The surface this binder covered was a patchwork of short stretches of helix, strand and loop on the small ribosomal subunit protein uS8m, from leotiomyceta fungi. We'll follow a minibinder of 69 residues across that surface, with every replacement made in the binder. All structures and changes in binding were computed, and none was measured.

Here is the target: MSLVHLANTCSHLQNASRARLGLTSIPDTKFHLGLMLALQNGGFISTVVRGGPEPPPPHKLLSHPSSSDPSHPIEPVTRHNISSRRLWLGLKYWESEPVLSRMSLVSKPTRRIWMDVSGLQKVVLGKTSGYVKGLTRTGECMYVSTDRGIMEARECVERKLGGMLICRVR

And here is the starting binder: GMKPRKISLLPISMFKSEEEFVLYMKVLFEKMKSGEIEVSLKEVKKKIEEFEKEFGVRLKEIRELLKEQ

Predicted starting complex, target first:
Amino acid sequence: MSLVHLANTCSHLQNASRARLGLTSIPDTKFHLGLMLALQNGGFISTVVRGGPEPPPPHKLLSHPSSSDPSHPIEPVTRHNISSRRLWLGLKYWESEPVLSRMSLVSKPTRRIWMDVSGLQKVVLGKTSGYVKGLTRTGECMYVSTDRGIMEARECVERKLGGMLICRVR
Amino acid sequence: GMKPRKISLLPISMFKSEEEFVLYMKVLFEKMKSGEIEVSLKEVKKKIEEFEKEFGVRLKEIRELLKEQ
Repeated sequence: MSLVHLANTCSHLQNASRARLGLTSIPDTKFHLGLMLALQNGGFISTVVRGGPEPPPPHKLLSHPSSSDPSHPIEPVTRHNISSRRLWLGLKYWESEPVLSRMSLVSKPTRRIWMDVSGLQKVVLGKTSGYVKGLTRTGECMYVSTDRGIMEARECVERKLGGMLICRVR
Repeated sequence: GMKPRKISLLPISMFKSEEEFVLYMKVLFEKMKSGEIEVSLKEVKKKIEEFEKEFGVRLKEIRELLKEQ
């Protein structure tokens, strides 16, 4: 897992949203897929689809990347196409403003921040835990990498899981 | 979960032809019926109207499918 790749992705998504793009792509990695599915579940992006270097046809953008759909087969990952594989992301807008407006790392390559359930509970309630400011803005979410996958901090508290803080989004 | 995914529809500039838009809308309605996707019917109607205006067409089949929703 490379936080440098995530830093590039955060910048890319912010730039794409500010440019009002409907569709954009990032490299297809396991970490990116997990994070983008969590963002989709949180309502920040509309679609996540695996594909090649070219945008998929519009009707294929309605598929779930994790589903087995025999009428719309996904190209297998091979040694020849692994570097060209992309996740295609549908961006959302509300009243002409991006739903995903800011995305910033919490953990950095030189400093990974781990938090247990009690710390995450403080963050969810808007309180500072350690050096991490709480979630004080309406609609702001924190994404956490746990043993059970990537999920939002409120879900972590509900499931009693801690993990590495990935990013804040709003 | 089995919750439907809430989505926003693609901008009409993403469609190269009427055939491409019709296919997109048919797949959308299939996934709305199956419960995979949730989208506002108002947004769907608006998108159809936007496409018809931009491309100078009337999407009779798609409008009939919309009434079935």

The starting binder touched the target through its early loop, its first helix and the loop beyond. Each variant was compared with the best design so far, which we'll call the parent.

## Histidine in place of Glu20

Against the parent, histidine in place of Glu20 was predicted to bind more weakly. The glutamate, in the first helix, had rested against target Pro58. With histidine, no reliable bound arrangement emerged, so we can only suspect that a rigid ring fitted poorly there.

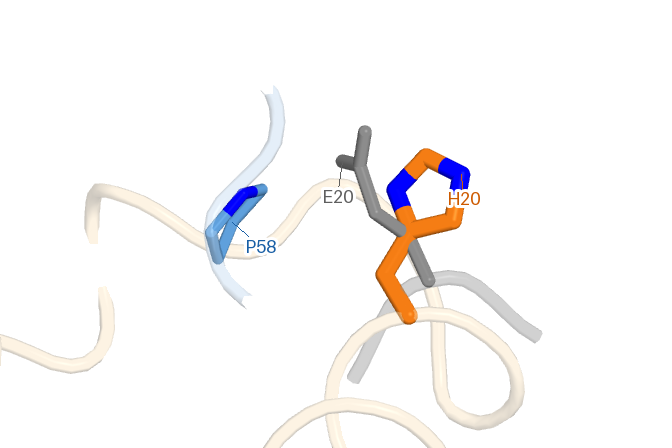
Histidine in place of Glu20 near target Pro58, with the old side chain gray, the new one orange and target residues blue. Each close-up shows one of several predicted models, with close polar atoms joined by dashes; only those that persist from model to model count as bonds in the text.

## Tyrosine in place of Leu23

With tyrosine in place of the binder's Leu23, engagement was expected to be preserved. Both side chains reached from the first helix to target His59, and the aromatic ring found no new partner. We kept leucine.

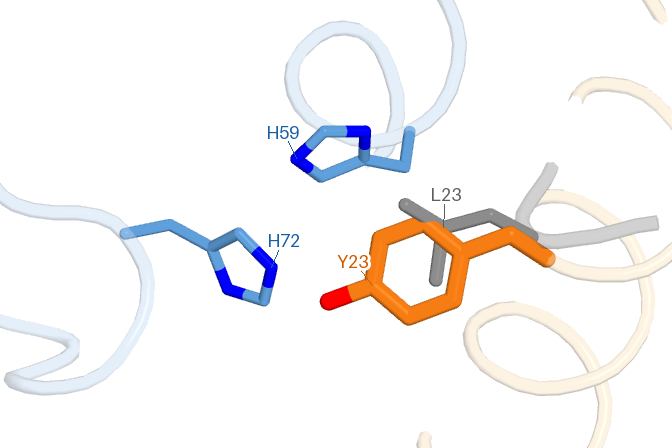
Tyrosine in place of binder Leu23, with target His59 and His72.

## Phenylalanine in place of Arg5

Introduced into the parent, phenylalanine in place of Arg5 produced a predicted gain in binding. In the early loop, arginine had lain against target Gln40 and His64 and hydrogen-bonded to the backbone of Leu62. Phenylalanine gave up that bond but kept Gln40 and His64, and added the target's Leu37, Ser63 and Pro65.

Its neighbours gained too. The backbone of binder Lys6 bonded to target Gln40, binder Ile7 met target Leu62, and binder Ser8 formed a backbone-to-backbone hydrogen bond with target Ser46. The nonpolar ring probably suited this partly greasy patch and helped seat the loop. This variant became the parent.

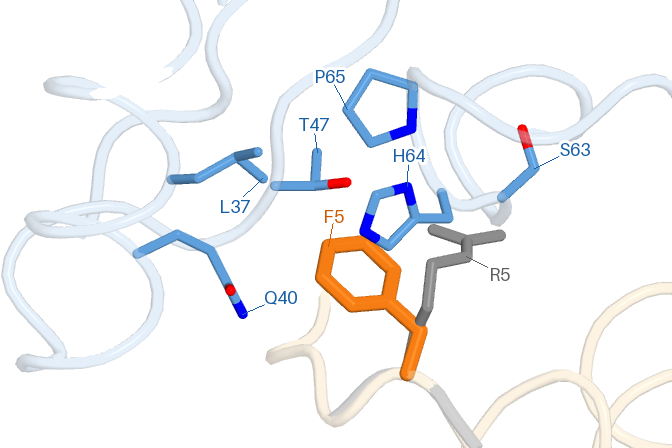
Phenylalanine in place of Arg5, with the old binder laid onto the new pose, among target Leu37, Gln40, Ser63, His64 and Pro65.

## Lysine in place of Met14

With lysine in place of Met14, the modelled hold was far looser than the parent's. Methionine had nestled against the target's Gly22 and Leu23, while the lysine variant could not be placed with confidence. A charged tip was plausibly unwelcome on that nonpolar spot.

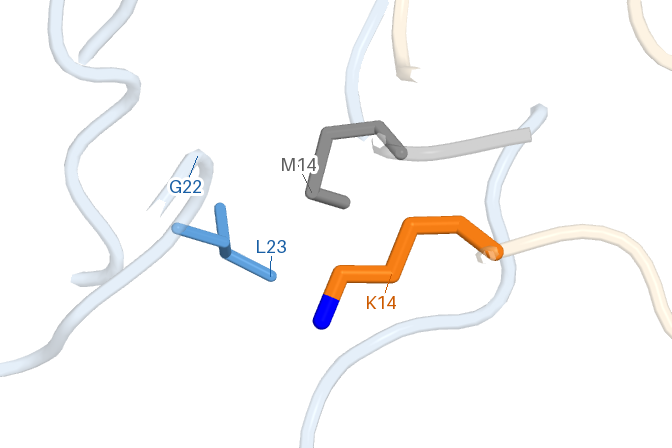
Lysine in place of Met14, beside target Gly22 and Leu23.

## Glutamate in place of Lys6

Relative to the parent, glutamate in place of Lys6 was computed to bind far worse, with no dependable pose. Lysine had bonded to target Gln40 through its backbone, which glutamate could also offer. The charge reversal may have mattered, but the contacts don't explain the loss.

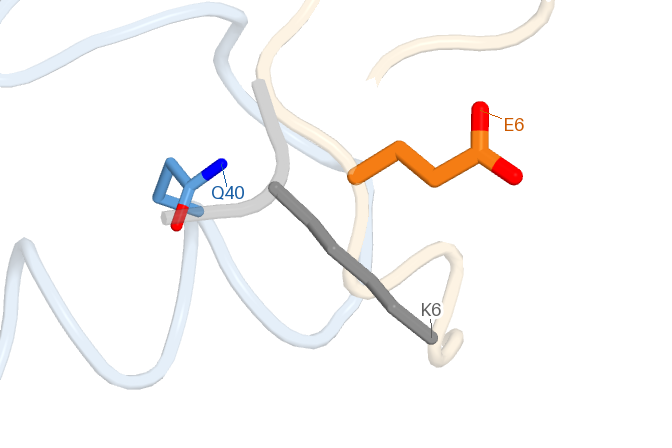
Glutamate in place of Lys6, laid onto the earlier design's pose, with target Gln40.

## Isoleucine in place of Leu9

Predicted binding was weaker with isoleucine in place of Leu9. Leucine had only grazed target Ser46, and isoleucine made no lasting contact. So faint a touch hardly explains the result, though the loop may have been sensitive to side-chain shape.

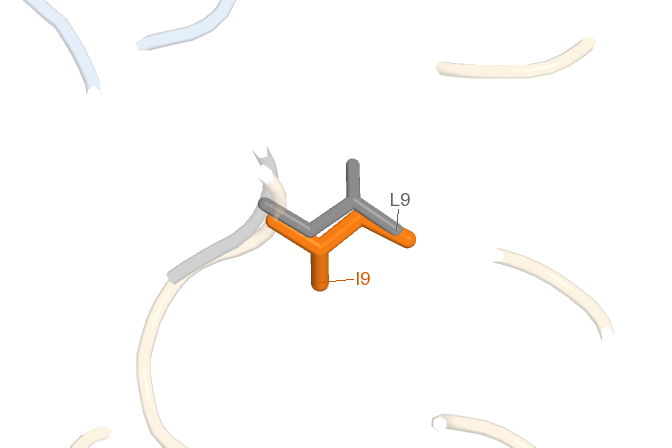
Isoleucine in place of Leu9, with no target residue close enough to draw.

## Histidine in place of Phe5

When the binder took on histidine in place of Phe5, its predicted engagement was impaired. Histidine hydrogen-bonded to target Gln40 and still touched His64, but let go of Leu37, Ser63 and Pro65. Binder Ile7 also lost target Leu62, and binder Lys31 lost its hydrogen bond to that residue's backbone. A smaller, polar ring apparently could not replace broad nonpolar packing.

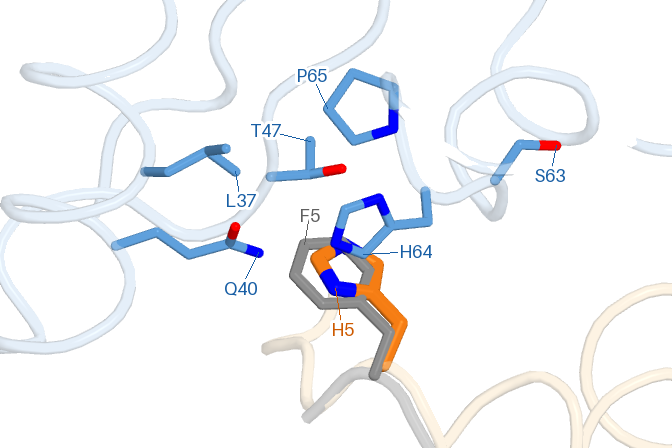
Histidine in place of Phe5, among target Leu37, Gln40, Ser63, His64 and Pro65.

## Phenylalanine in place of Leu10

Phenylalanine in place of Leu10 produced a large loss in computed binding. Leucine had fitted against target Pro58 and Leu61, and the variant had no convincing pose. Both residues are hydrophobic, so the ring's size or shape was the likely trouble.

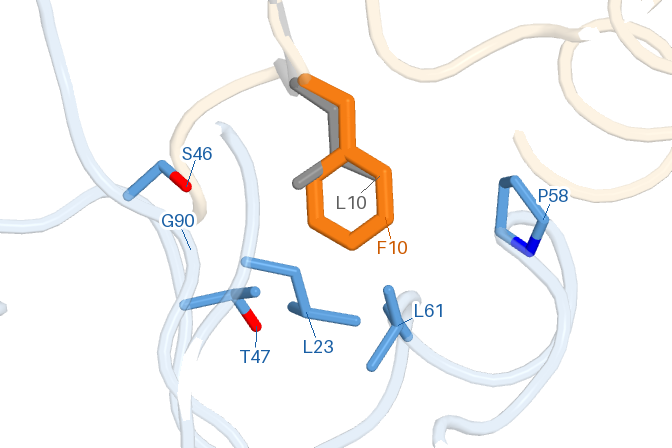
Phenylalanine in place of Leu10, laid onto the earlier design's pose, with nearby target residues including Pro58 and Leu61.

## Phenylalanine in place of Leu23

With phenylalanine in place of the binder's Leu23, the predicted hold was neither firmer nor looser. Like leucine and tyrosine, it leaned on target His59, suggesting that this contact accepted several large side chains equally. Leucine stayed.

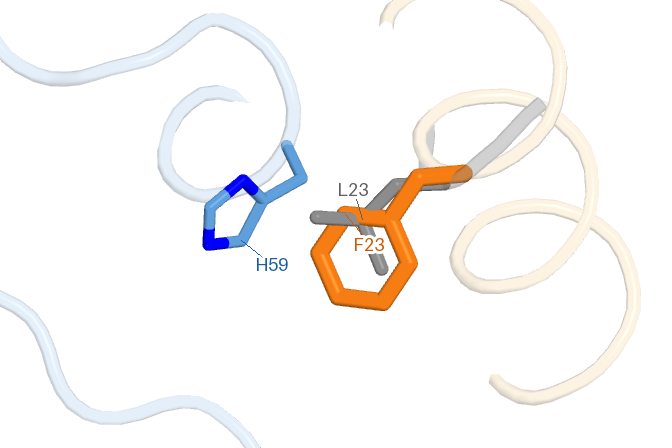
Phenylalanine in place of binder Leu23, beside target His59.

## Glycine in place of Glu36

Relative to the parent, glycine in place of Glu36 was predicted to bind worse. From the loop after the first helix, glutamate had brushed target Leu62, Ser63 and Ser67. Glycine lost those touches, and binder Lys31 again lost its bond to the Leu62 backbone. Added flexibility may have unsettled this corner.

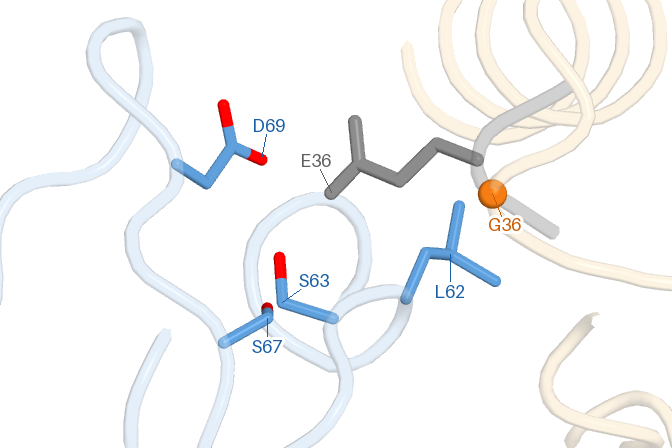
Glycine in place of Glu36, with target Leu62, Ser63, Ser67 and Asp69.

## Tryptophan in place of Met14

Against the parent, tryptophan in place of Met14 was far weaker in the prediction. Methionine's fit against target Gly22 and Leu23 gave way to an uncertain pose. Taken with the lysine result, this suggested a need for a side chain both nonpolar and slender.

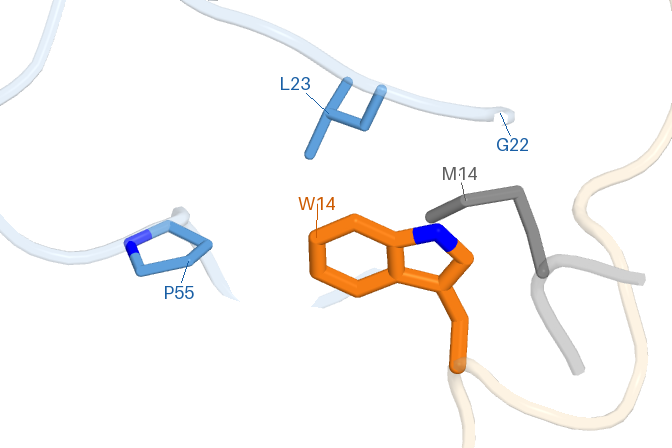
Tryptophan in place of Met14, with target Gly22, Leu23 and Pro55.

## Valine in place of Ile37

With valine in place of Ile37, modelled engagement was preserved. Isoleucine had pressed against target Leu62, while the shorter valine only just reached it. The full contact seemed dispensable, but with nothing gained, isoleucine stayed.

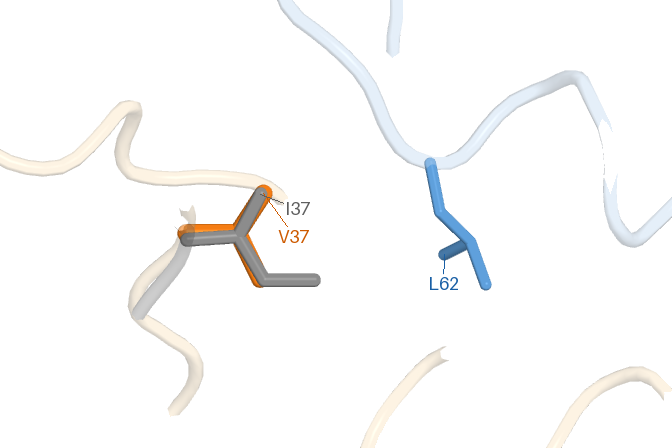
Valine in place of Ile37, beside target Leu62.

## Valine in place of Glu20

Introduced into the parent, valine in place of Glu20 produced a large predicted gain. Valine touched target Pro58 just as glutamate had, and binder Pro11 now reached target Tyr93. A compact hydrocarbon probably suited the proline ring better than a charged side chain, or the histidine tried earlier. This variant became the parent, carrying Phe5 and Val20.

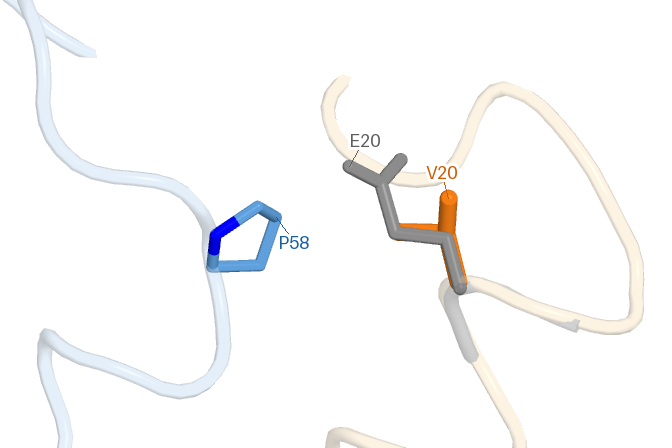
Valine in place of Glu20, beside target Pro58.

## Phenylalanine in place of Leu9

With phenylalanine in place of Leu9, the computed hold was far looser, and no trustworthy pose was found. Leucine's light touch on target Ser46 offers little explanation. Since isoleucine had also lost ground, leucine may have helped shape the binder's own loop.

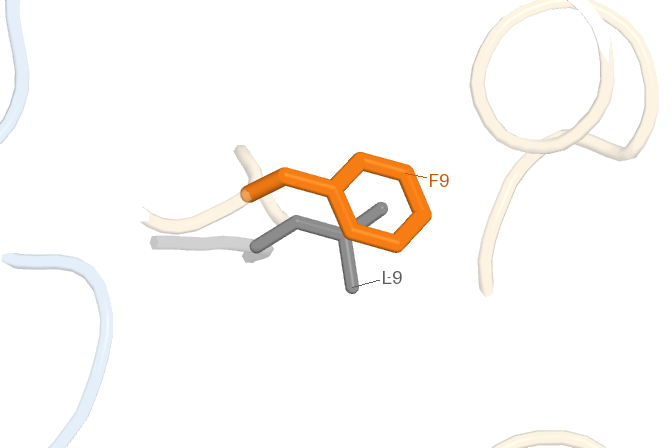
Phenylalanine in place of Leu9, with no target residue near enough to show.

## Isoleucine in place of Val57

Isoleucine in place of Val57 was expected to bind about the same as the parent. Neither side chain had a stable contact with the target from this loop, which fits the indifferent result. We kept valine.

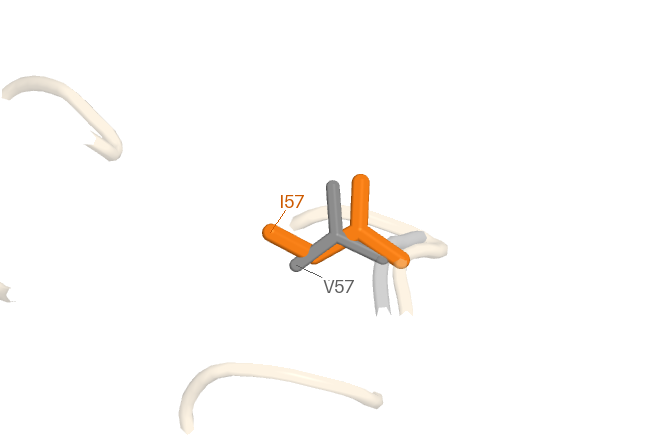
Isoleucine in place of Val57, with no target residue within drawing range.

## Arginine in place of Phe5

Against the parent, arginine in place of Phe5 was predicted to be far weaker. Phenylalanine's spread across target Leu37, Gln40 and Ser63 through Pro65 gave way to no reliable pose. This reinforced the case for a nonpolar ring, though the contacts don't say why arginine had supported a pose in the starting binder and did not here.

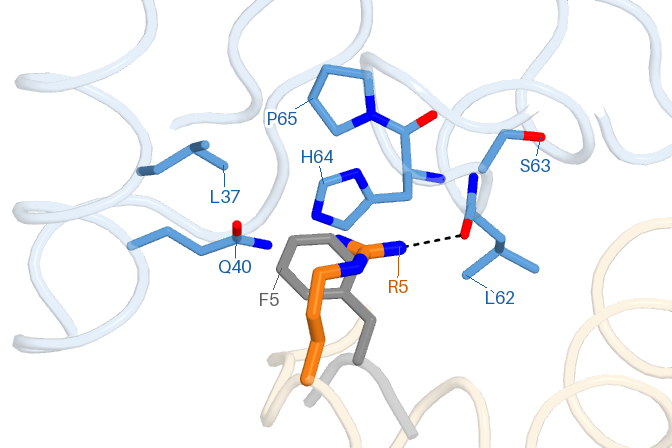
Arginine in place of Phe5, with target Leu37, Gln40, Leu62, Ser63, His64 and Pro65.

## Tyrosine in place of Val20

When the binder took on tyrosine in place of Val20, predicted engagement was severely impaired. Valine had sat against target Pro58, but tyrosine, like histidine, left the pose unresolved. Aromatic rings seemed to be a poor fit beside this proline.

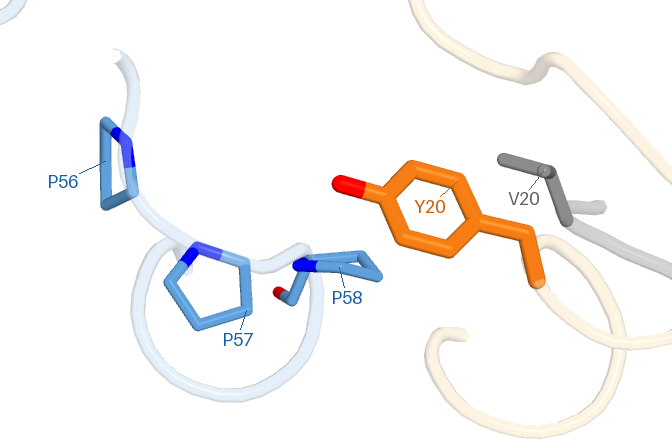
Tyrosine in place of Val20, with target Pro56, Pro57 and Pro58.

## Asparagine in place of Pro11

Introduced into the parent, asparagine in place of Pro11 produced a gain in modelled binding. Proline had touched target Gly22 and Tyr93, and asparagine kept only Tyr93. The contacts don't account for the gain, though releasing proline's backbone constraint may have let the loop settle. This replacement was carried forward.

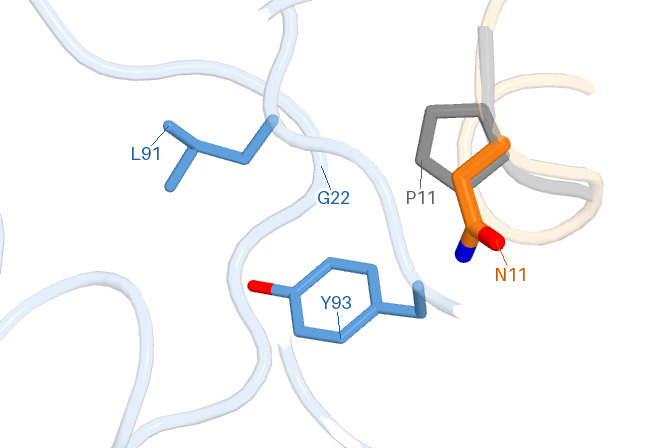
Asparagine in place of Pro11, with target Gly22, Leu91 and Tyr93.

## What the target wanted

The best design overall combined Phe5, Asn11 and Val20. It had a confidently predicted interface and was computed to bind far better than the start.

Here is its sequence: GMKPFKISLLNISMFKSEEVFVLYMKVLFEKMKSGEIEVSLKEVKKKIEEFEKEFGVRLKEIRELLKEQ

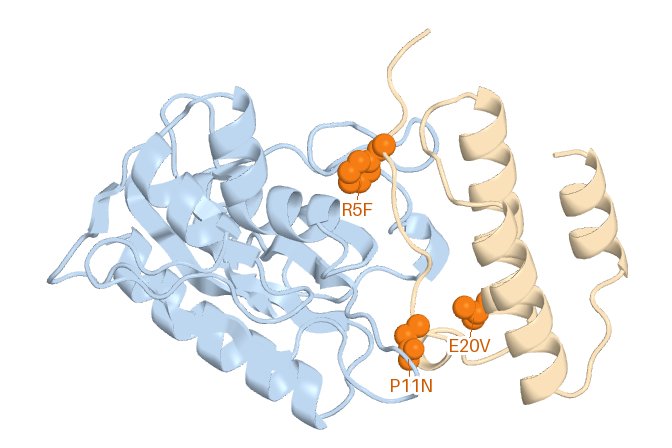
The final complex, with the target pale blue, the binder pale orange and side chains that differ from the start as orange spheres.

The predictions favored closely fitted nonpolar side chains on the binder: phenylalanine at 5 for the patch around target Leu37 and Pro65, leucine at 10 and compact valine at 20 for target Pro58, and slender methionine at 14 for target Gly22 and Leu23. At 11, asparagine beside target Tyr93 was preferred to proline.

Target Leu62 was a hub, contacted by binder Ile7, Tyr24, Val27, Leu28, Lys31 and Ile37. Around this packing, binder Lys6 hydrogen-bonded to target Gln40, binder Ser8 bonded to target Ser46 and Lys92, and binder Lys31 made a salt bridge with target Asp69. Of these binder residues, only Lys6 and Ile37 were varied.

Binder positions 23, 37 and 57 tolerated the replacements tried. The predictions argued against aromatic rings at 9, 10, 14 and 20, isoleucine at 9, arginine or histidine at 5, glutamate at 6, lysine at 14 and glycine at 36.